# A nanobody interface on an ethanolamine utilization protein

A lysine on a β-strand of the target, an ethanolamine utilization protein from *Paraburkholderia phytofirmans*, sits at the centre of the site examined here. The binder is a 124-residue nanobody. All structures and binding outcomes below are computed predictions, and none comes from an experiment.

Target sequence: MTPFATDPLFDEISFTVVLGDGRRLKIPLRCFPRLAAATPGQRDGFRISASGAGLHWDALDEDISVAGLLRGQMDENVR

Starting nanobody: QVQLVESGGGSVQAGGSLRLSCAASGSISSLNIMAWFRQAPGKGREGVAVIGSSTNYADAVKGRFTISQDNAKNTLYLQMNSLKPEDTAMYYCAADKIIIIPGAWFNPLLYDYWGQGTQVTVSS

This is the structural model for those sequences.
Amino acid sequence: MTPFATDPLFDEISFTVVLGDGRRLKIPLRCFPRLAAATPGQRDGFRISASGAGLHWDALDEDISVAGLLRGQMDENVR
Amino acid sequence: QVQLVESGGGSVQAGGSLRLSCAASGSISSLNIMAWFRQAPGKGREGVAVIGSSTNYADAVKGRFTISQDNAKNTLYLQMNSLKPEDTAMYYCAADKIIIIPGAWFNPLLYDYWGQGTQVTVSS
């Protein structure tokens, strides 16, 4: 089963990503300051890598590994 | 859609024990995480213990408090031993339907469902 991230959904303090198996992850925006500071238009400017493993905001120079988030041991990137 | 009701609070002398319960009802099969938070007068709401894919505890309560849950996820428990006056607070049950990443489990703003709270008072 391949990890797959679709349209991230933002609120004031977090964003939610949807995975290929239907699971949803809630991530605090403060873990990604450039996303936290971005406009709605800038946040909409993402792409998903060909493998489905990453979310990329090229204009913000932000990259997020969906696989890293899924391991539940994402301690290094979000702690 | 999800209702949480805490019970088991009360007054106890330092060194004593209390067991809190949180009864969950409604569409509870979709819950992914449950937690206990507490708030002392004049302070912010702080995380105490969380149960999701695993468990975690605030440093101040490790070794003294135990979070647990029945098999049907109907009831969340907090066993509180060796209580101290600084444990005095309103204790809240919280839950969410979305998986909160482990580094954010104690962020109260990420939980959608809350109980009304139950008071715990520890006298010296």

Residues are numbered sequentially along each chain, not by an antibody scheme. The central lysine is target Lys26, which forms salt bridges with Asp96 and Asp112 in the nanobody's CDR3 loop. In the same loop, Ile99 and Ile101 pair with the target strand through backbone hydrogen bonds. Each round mutates the best design so far and is compared with it.

## CDR3 along the target strand

Round 1 tests I98Q+I99D. Nanobody Ile98 rests against target Thr16, Arg24, Leu25 and Lys26, and Ile99 against Arg23 and Leu25. Predicted affinity is essentially unchanged, so the starting design stays. Gln98 loses Leu25, and Asp99 keeps only the backbone bonds to Arg24 and Lys26. Nanobody Ile100 leaves Lys26, but Ile101 gains target Leu25 and Asn107 gains target Arg79, which may offset the losses.

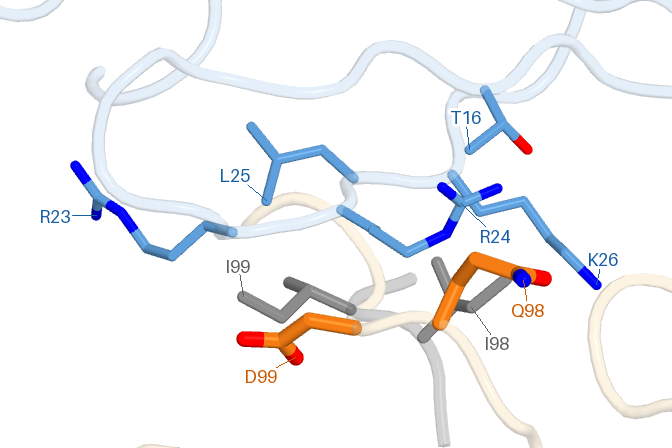
I98Q+I99D near target Thr16 and Arg23 to Lys26, with old side chains in gray, new ones in orange and target residues in blue. Only one of the repeated predictions is pictured each time, with dashes for its possible hydrogen bonds; the description keeps to bonds found in a majority of the models.

Round 2 makes I98W, replacing the same isoleucine over the target strands. Predicted affinity increases, and this becomes the best design so far. Trp98 retains the isoleucine's contacts and extends to target Val18, while nanobody Pro102 gains target Arg71. The broad indole ring probably covers more of the sheet, including the nonpolar stems of Arg24 and Lys26.

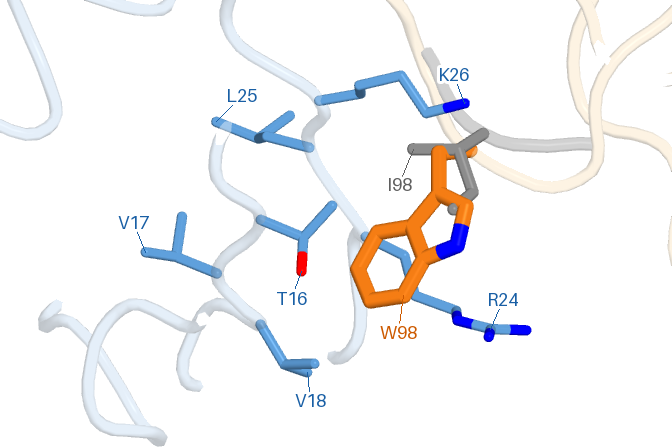
I98W with target Thr16, Val17, Val18, Arg24, Leu25 and Lys26.

## The middle of CDR3 and its flanks

Round 3 introduces P102N at a nanobody proline that lies against target Leu70, Arg71 and Gly72. The mutation is expected to hurt badly and is dropped. No reliable binding pose emerges, so the new contacts are unknown. Proline may supply both a nonpolar surface and a backbone restraint that asparagine lacks.

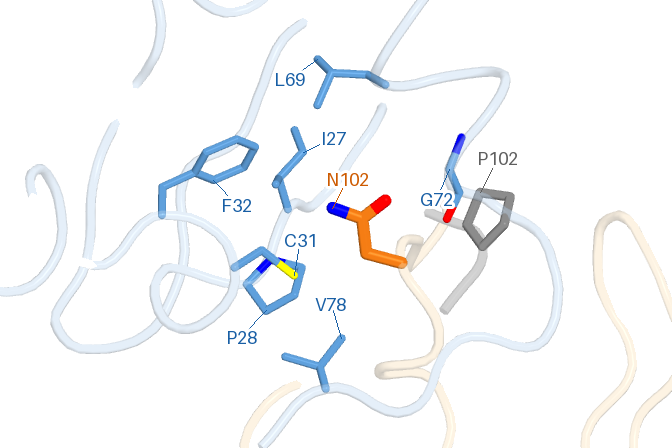
P102N with target Ile27, Pro28, Cys31, Leu69 and Gly72 among the residues drawn.

In round 4, A104G removes the nanobody methyl group that meets target Pro28. This is expected to help, and it is carried forward. Gly104 only grazes Pro28, but nanobody Leu110 now reaches target Ile13. Glycine's flexibility may let the loop settle differently.

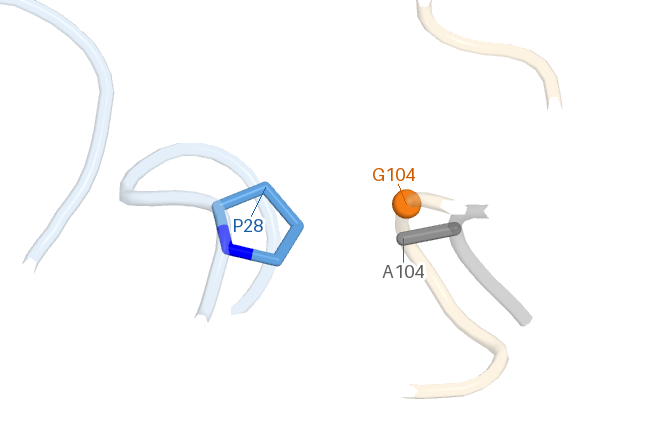
A104G beside target Pro28.

Round 5 applies I100A, shortening a nanobody side chain that lies against target Lys26. Predicted affinity decreases sharply, and Ile100 stays. The variant cannot be placed on the target with confidence. Because round 1 lost the same contact without a net penalty, the isoleucine may also matter for the loop's own shape.

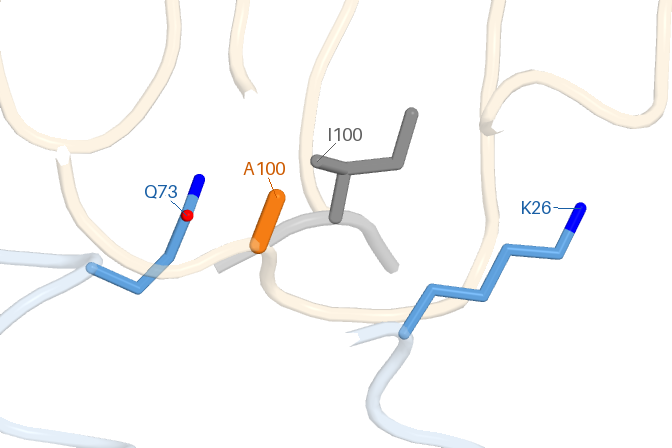
I100A with target Lys26 and Gln73.

Round 6 combines N107V+L109G. Nanobody Asn107 brushes target Arg30, and Leu109 rests on target Ile13. Together the mutations increase predicted affinity, and both join Trp98 and Gly104 in the best design so far. Val107 and Gly109 touch those same partners only lightly, so contacts do not explain the gain, and neither mutation can be credited alone.

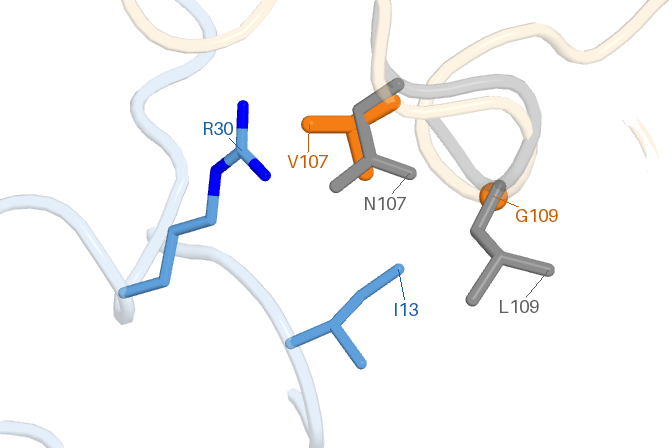
N107V+L109G with target Ile13 and Arg30.

## The sheet around target Thr16 and Arg24

Round 7 restores the starting residue with W98I, removing the ring that spans target Thr16, Val18, Arg24, Leu25 and Lys26. A large decrease in predicted affinity follows, and Trp98 is retained. In this background Ile98 reaches only Arg24 and Lys26, which supports the idea that broad coverage of the sheet matters.

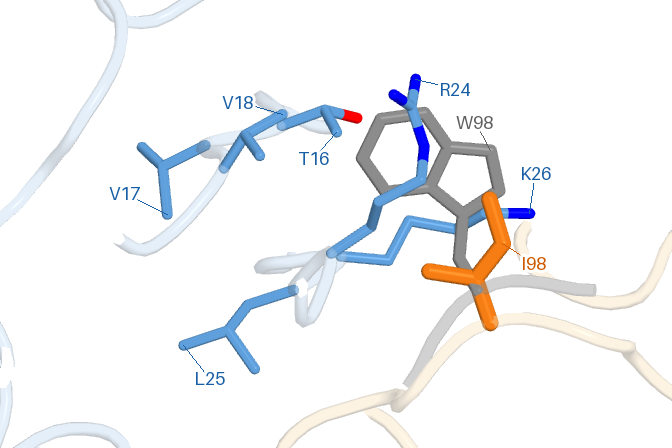
W98I with target Thr16 to Val18 and Arg24 to Lys26.

Round 8 pairs W98Q+I99E, replacing that ring and the nanobody isoleucine beside target Arg23 and Leu25. The pair is expected to hurt considerably and is not kept. Gln98 hydrogen-bonds to Thr16 and touches Lys26, while Glu99 preserves the backbone pairing and Leu25 contact but loses Arg23. The similar pair in round 1 was neutral, perhaps because there was no tryptophan to lose.

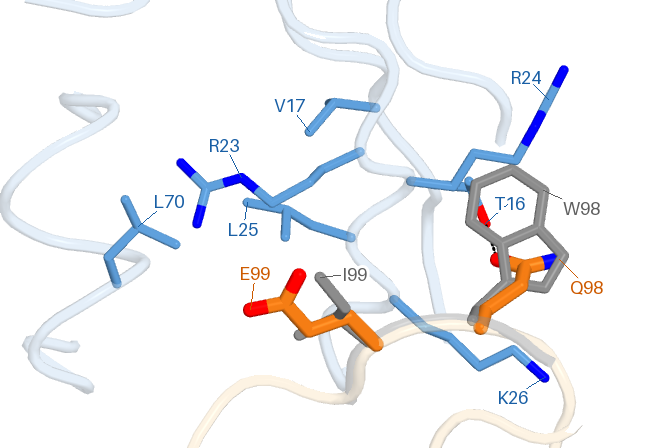
W98Q+I99E with target Thr16, Val17, Arg23 to Lys26 and Leu70.

## The periphery of the site

Round 9 moves to CDR2 with N56R, where the asparagine has no consistent contact with the target. Predicted affinity holds about level, and the mutation is not adopted. Arg56 forms a salt bridge with target Glu76, while nanobody Ile101 loses target Pro28. That loss, or the cost of taking charged groups out of water, may cancel the benefit.

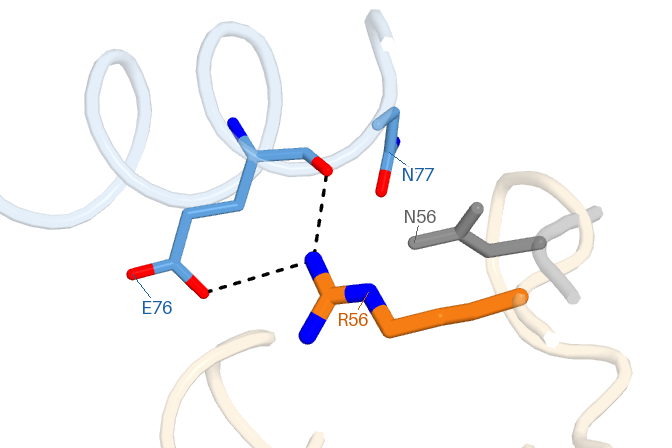
N56R with target Glu76 and Asn77.

Round 10 tests G103Y at a CDR3 glycine that skims target Pro28, Arg30 and Cys31. Predicted affinity decreases, so the glycine stays. Tyr103 contacts target Cys31, Gly72, Gln73 and Met74, hydrogen-bonds to the Gly72 backbone and bonds to Arg30 through its own backbone. These additions do not account for a loss, which may instead reflect strain in the loop.

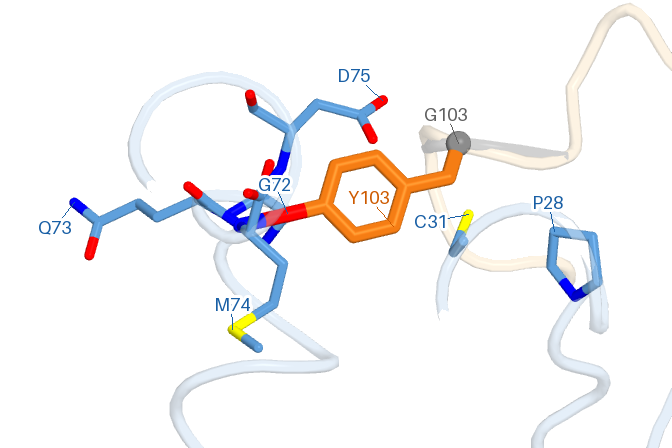
G103Y with target Pro28, Cys31 and Gly72 to Asp75.

## Around target Lys26 and Ile13

Round 11 makes D96Q+I99L, altering nanobody Asp96, which pairs with target Lys26, and Ile99, which lies against Arg23 and Leu25. Predicted affinity falls steeply, and both mutations are discarded. Gln96 makes only marginal contact with Lys26, and Leu99 keeps the strand pairing but loses Arg23. Lys26 also loses its contact with Ile100, its hydrogen bond to the Leu110 backbone and its salt bridge with Asp112. Removing the charge plausibly loosens this network, though the two mutations are not separated.

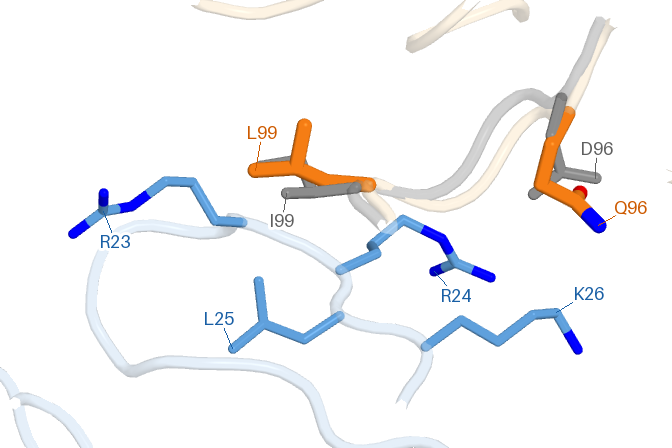
D96Q+I99L with target Arg23 to Lys26.

In round 12, L110V shortens a nanobody leucine that touches target Ile13, Lys26 and Pro28. This is expected to hurt, and the leucine remains. Val110 keeps the backbone hydrogen bond to Lys26, but its side chain meets only Pro28. Valine appears too short to bridge the patch.

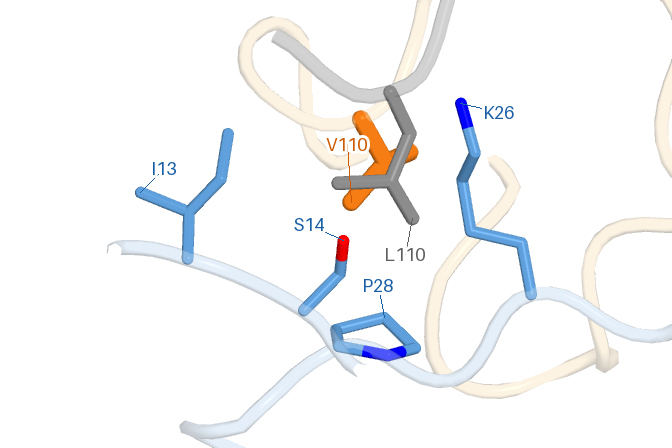
L110V with target Ile13, Ser14, Lys26 and Pro28.

Round 13 introduces G109Y, where the nanobody glycine just brushes target Ile13. The result is a large decrease in predicted affinity, and Gly109 is kept. Tyr109 settles against Ile13 while nanobody Leu110 loses it. The ring may displace its neighbour, something the earlier Leu109 did not do in round 4.

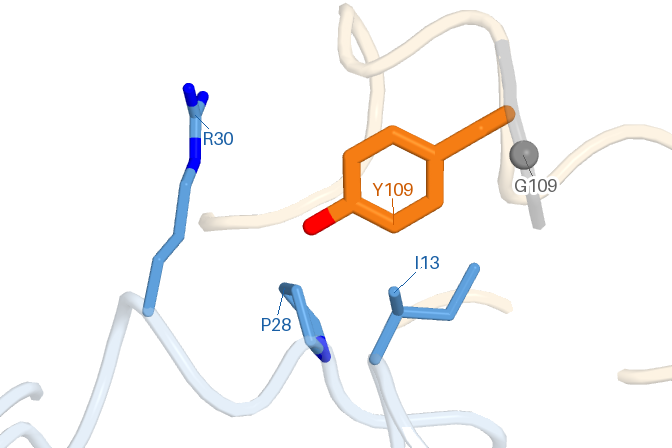
G109Y with target Ile13, Pro28 and Arg30.

## The strand face and the Pro28–Cys31 patch

Round 14 tests W98E, putting an acid in place of the ring that covers target Thr16, Val18 and Arg24 to Lys26. It is expected to hurt severely and is set aside. Glu98 forms salt bridges with Arg24 and Lys26 but gives up Thr16, Val18 and Leu25. Complementary charge apparently cannot replace the buried surface.

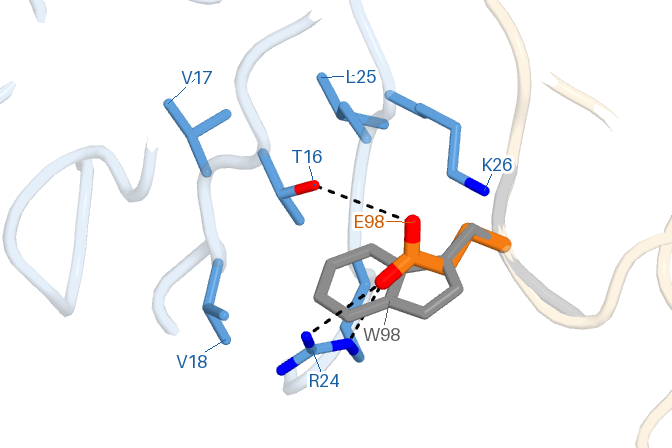
W98E with target Thr16 to Val18 and Arg24 to Lys26.

Round 15 applies G103I to the nanobody glycine lying lightly against target Pro28, Arg30 and Cys31. Predicted affinity decreases, leaving the best design so far unchanged. Ile103 rests on Pro28 and Cys31, and its backbone hydrogen-bonds to Arg30. As with tyrosine, added contact accompanies a poorer prediction, suggesting that the loop needs glycine's small size or backbone freedom.

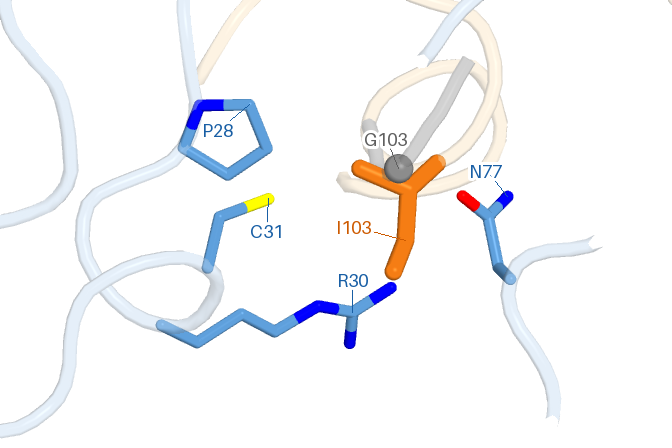
G103I with target Pro28, Arg30, Cys31 and Asn77.

Round 16 combines W98E+V107L, replacing the tryptophan on the target sheet and the nanobody valine that grazes target Arg30. Predicted affinity drops markedly, and neither mutation is kept. Glu98 again pairs with Arg24 and Lys26, and Leu107 lies against target Pro28 and Arg30. W98E alone causes a large loss, so the leucine's own effect is unclear, but it does not rescue the design.

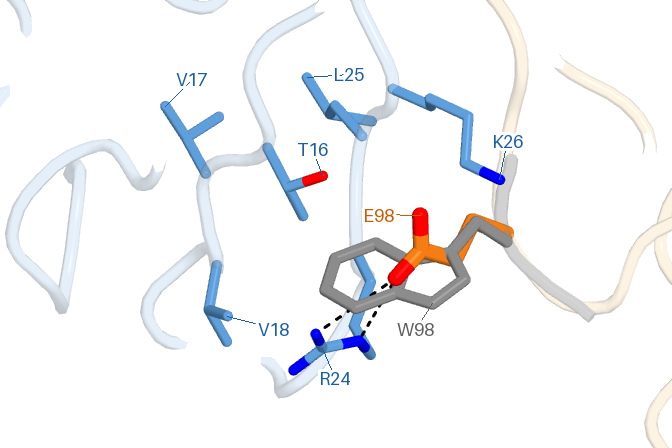
The W98E mutation of this pair, with target Thr16 to Val18 and Arg24 to Lys26.

Round 17 makes D96W at the nanobody aspartate that forms a salt bridge with target Lys26. The mutation is expected to hurt greatly, and Asp96 stays. The prediction yields no trustworthy pose. Loss of the charge would fit round 11, although the bulk of tryptophan may also contribute.

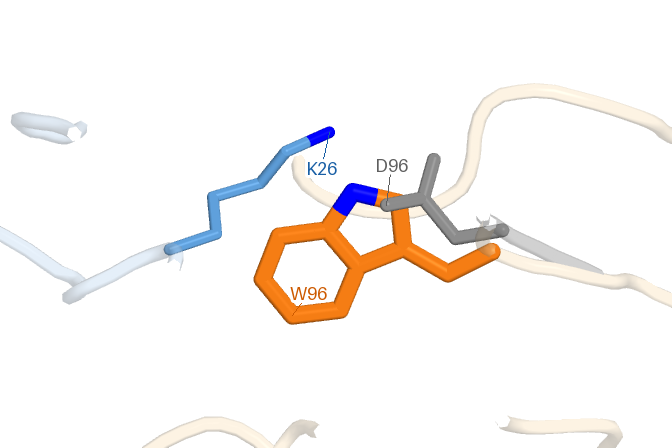
D96W beside target Lys26, with the variant laid onto the earlier design's pose.

## The resulting complex

The best design overall comes from round 6 and carries I98W+A104G+N107V+L109G. Its predicted affinity is far higher than that of the starting nanobody, and its modelled interface is moderately confident.

Final nanobody: QVQLVESGGGSVQAGGSLRLSCAASGSISSLNIMAWFRQAPGKGREGVAVIGSSTNYADAVKGRFTISQDNAKNTLYLQMNSLKPEDTAMYYCAADKWIIIPGGWFVPGLYDYWGQGTQVTVSS

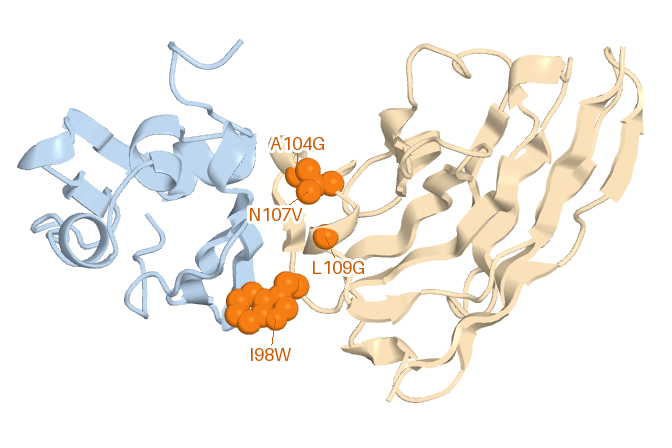
The whole final complex, with the target in pale blue, the nanobody in pale orange and side chains that differ from the start as orange spheres.

## What the target asks of a binder

The predictions favor a CDR3 that pairs with the target backbone at Arg24 and Lys26, here through Ile99 and Ile101, and surrounds the Lys26 side chain. On the nanobody, that means an acid at position 96, accompanied by the untested Asp112, and nonpolar bulk from Ile100. Position 98 does best with tryptophan, whose ring reaches across target Thr16 and Val18. Leucine at 110 links target Ile13, Lys26 and Pro28, and proline is preferred at 102, beside target Gly72.

The predictions also favor glycine at nanobody positions 103 and 104, and Val107 together with Gly109. They argue against bulky residues at 103, tyrosine at 109, shorter side chains at 100 or 110, and removing the charge at 96. Trading the ring at 98 for hydrogen bonds or salt bridges is expected to weaken binding, and a peripheral salt bridge to target Glu76 brings no predicted gain.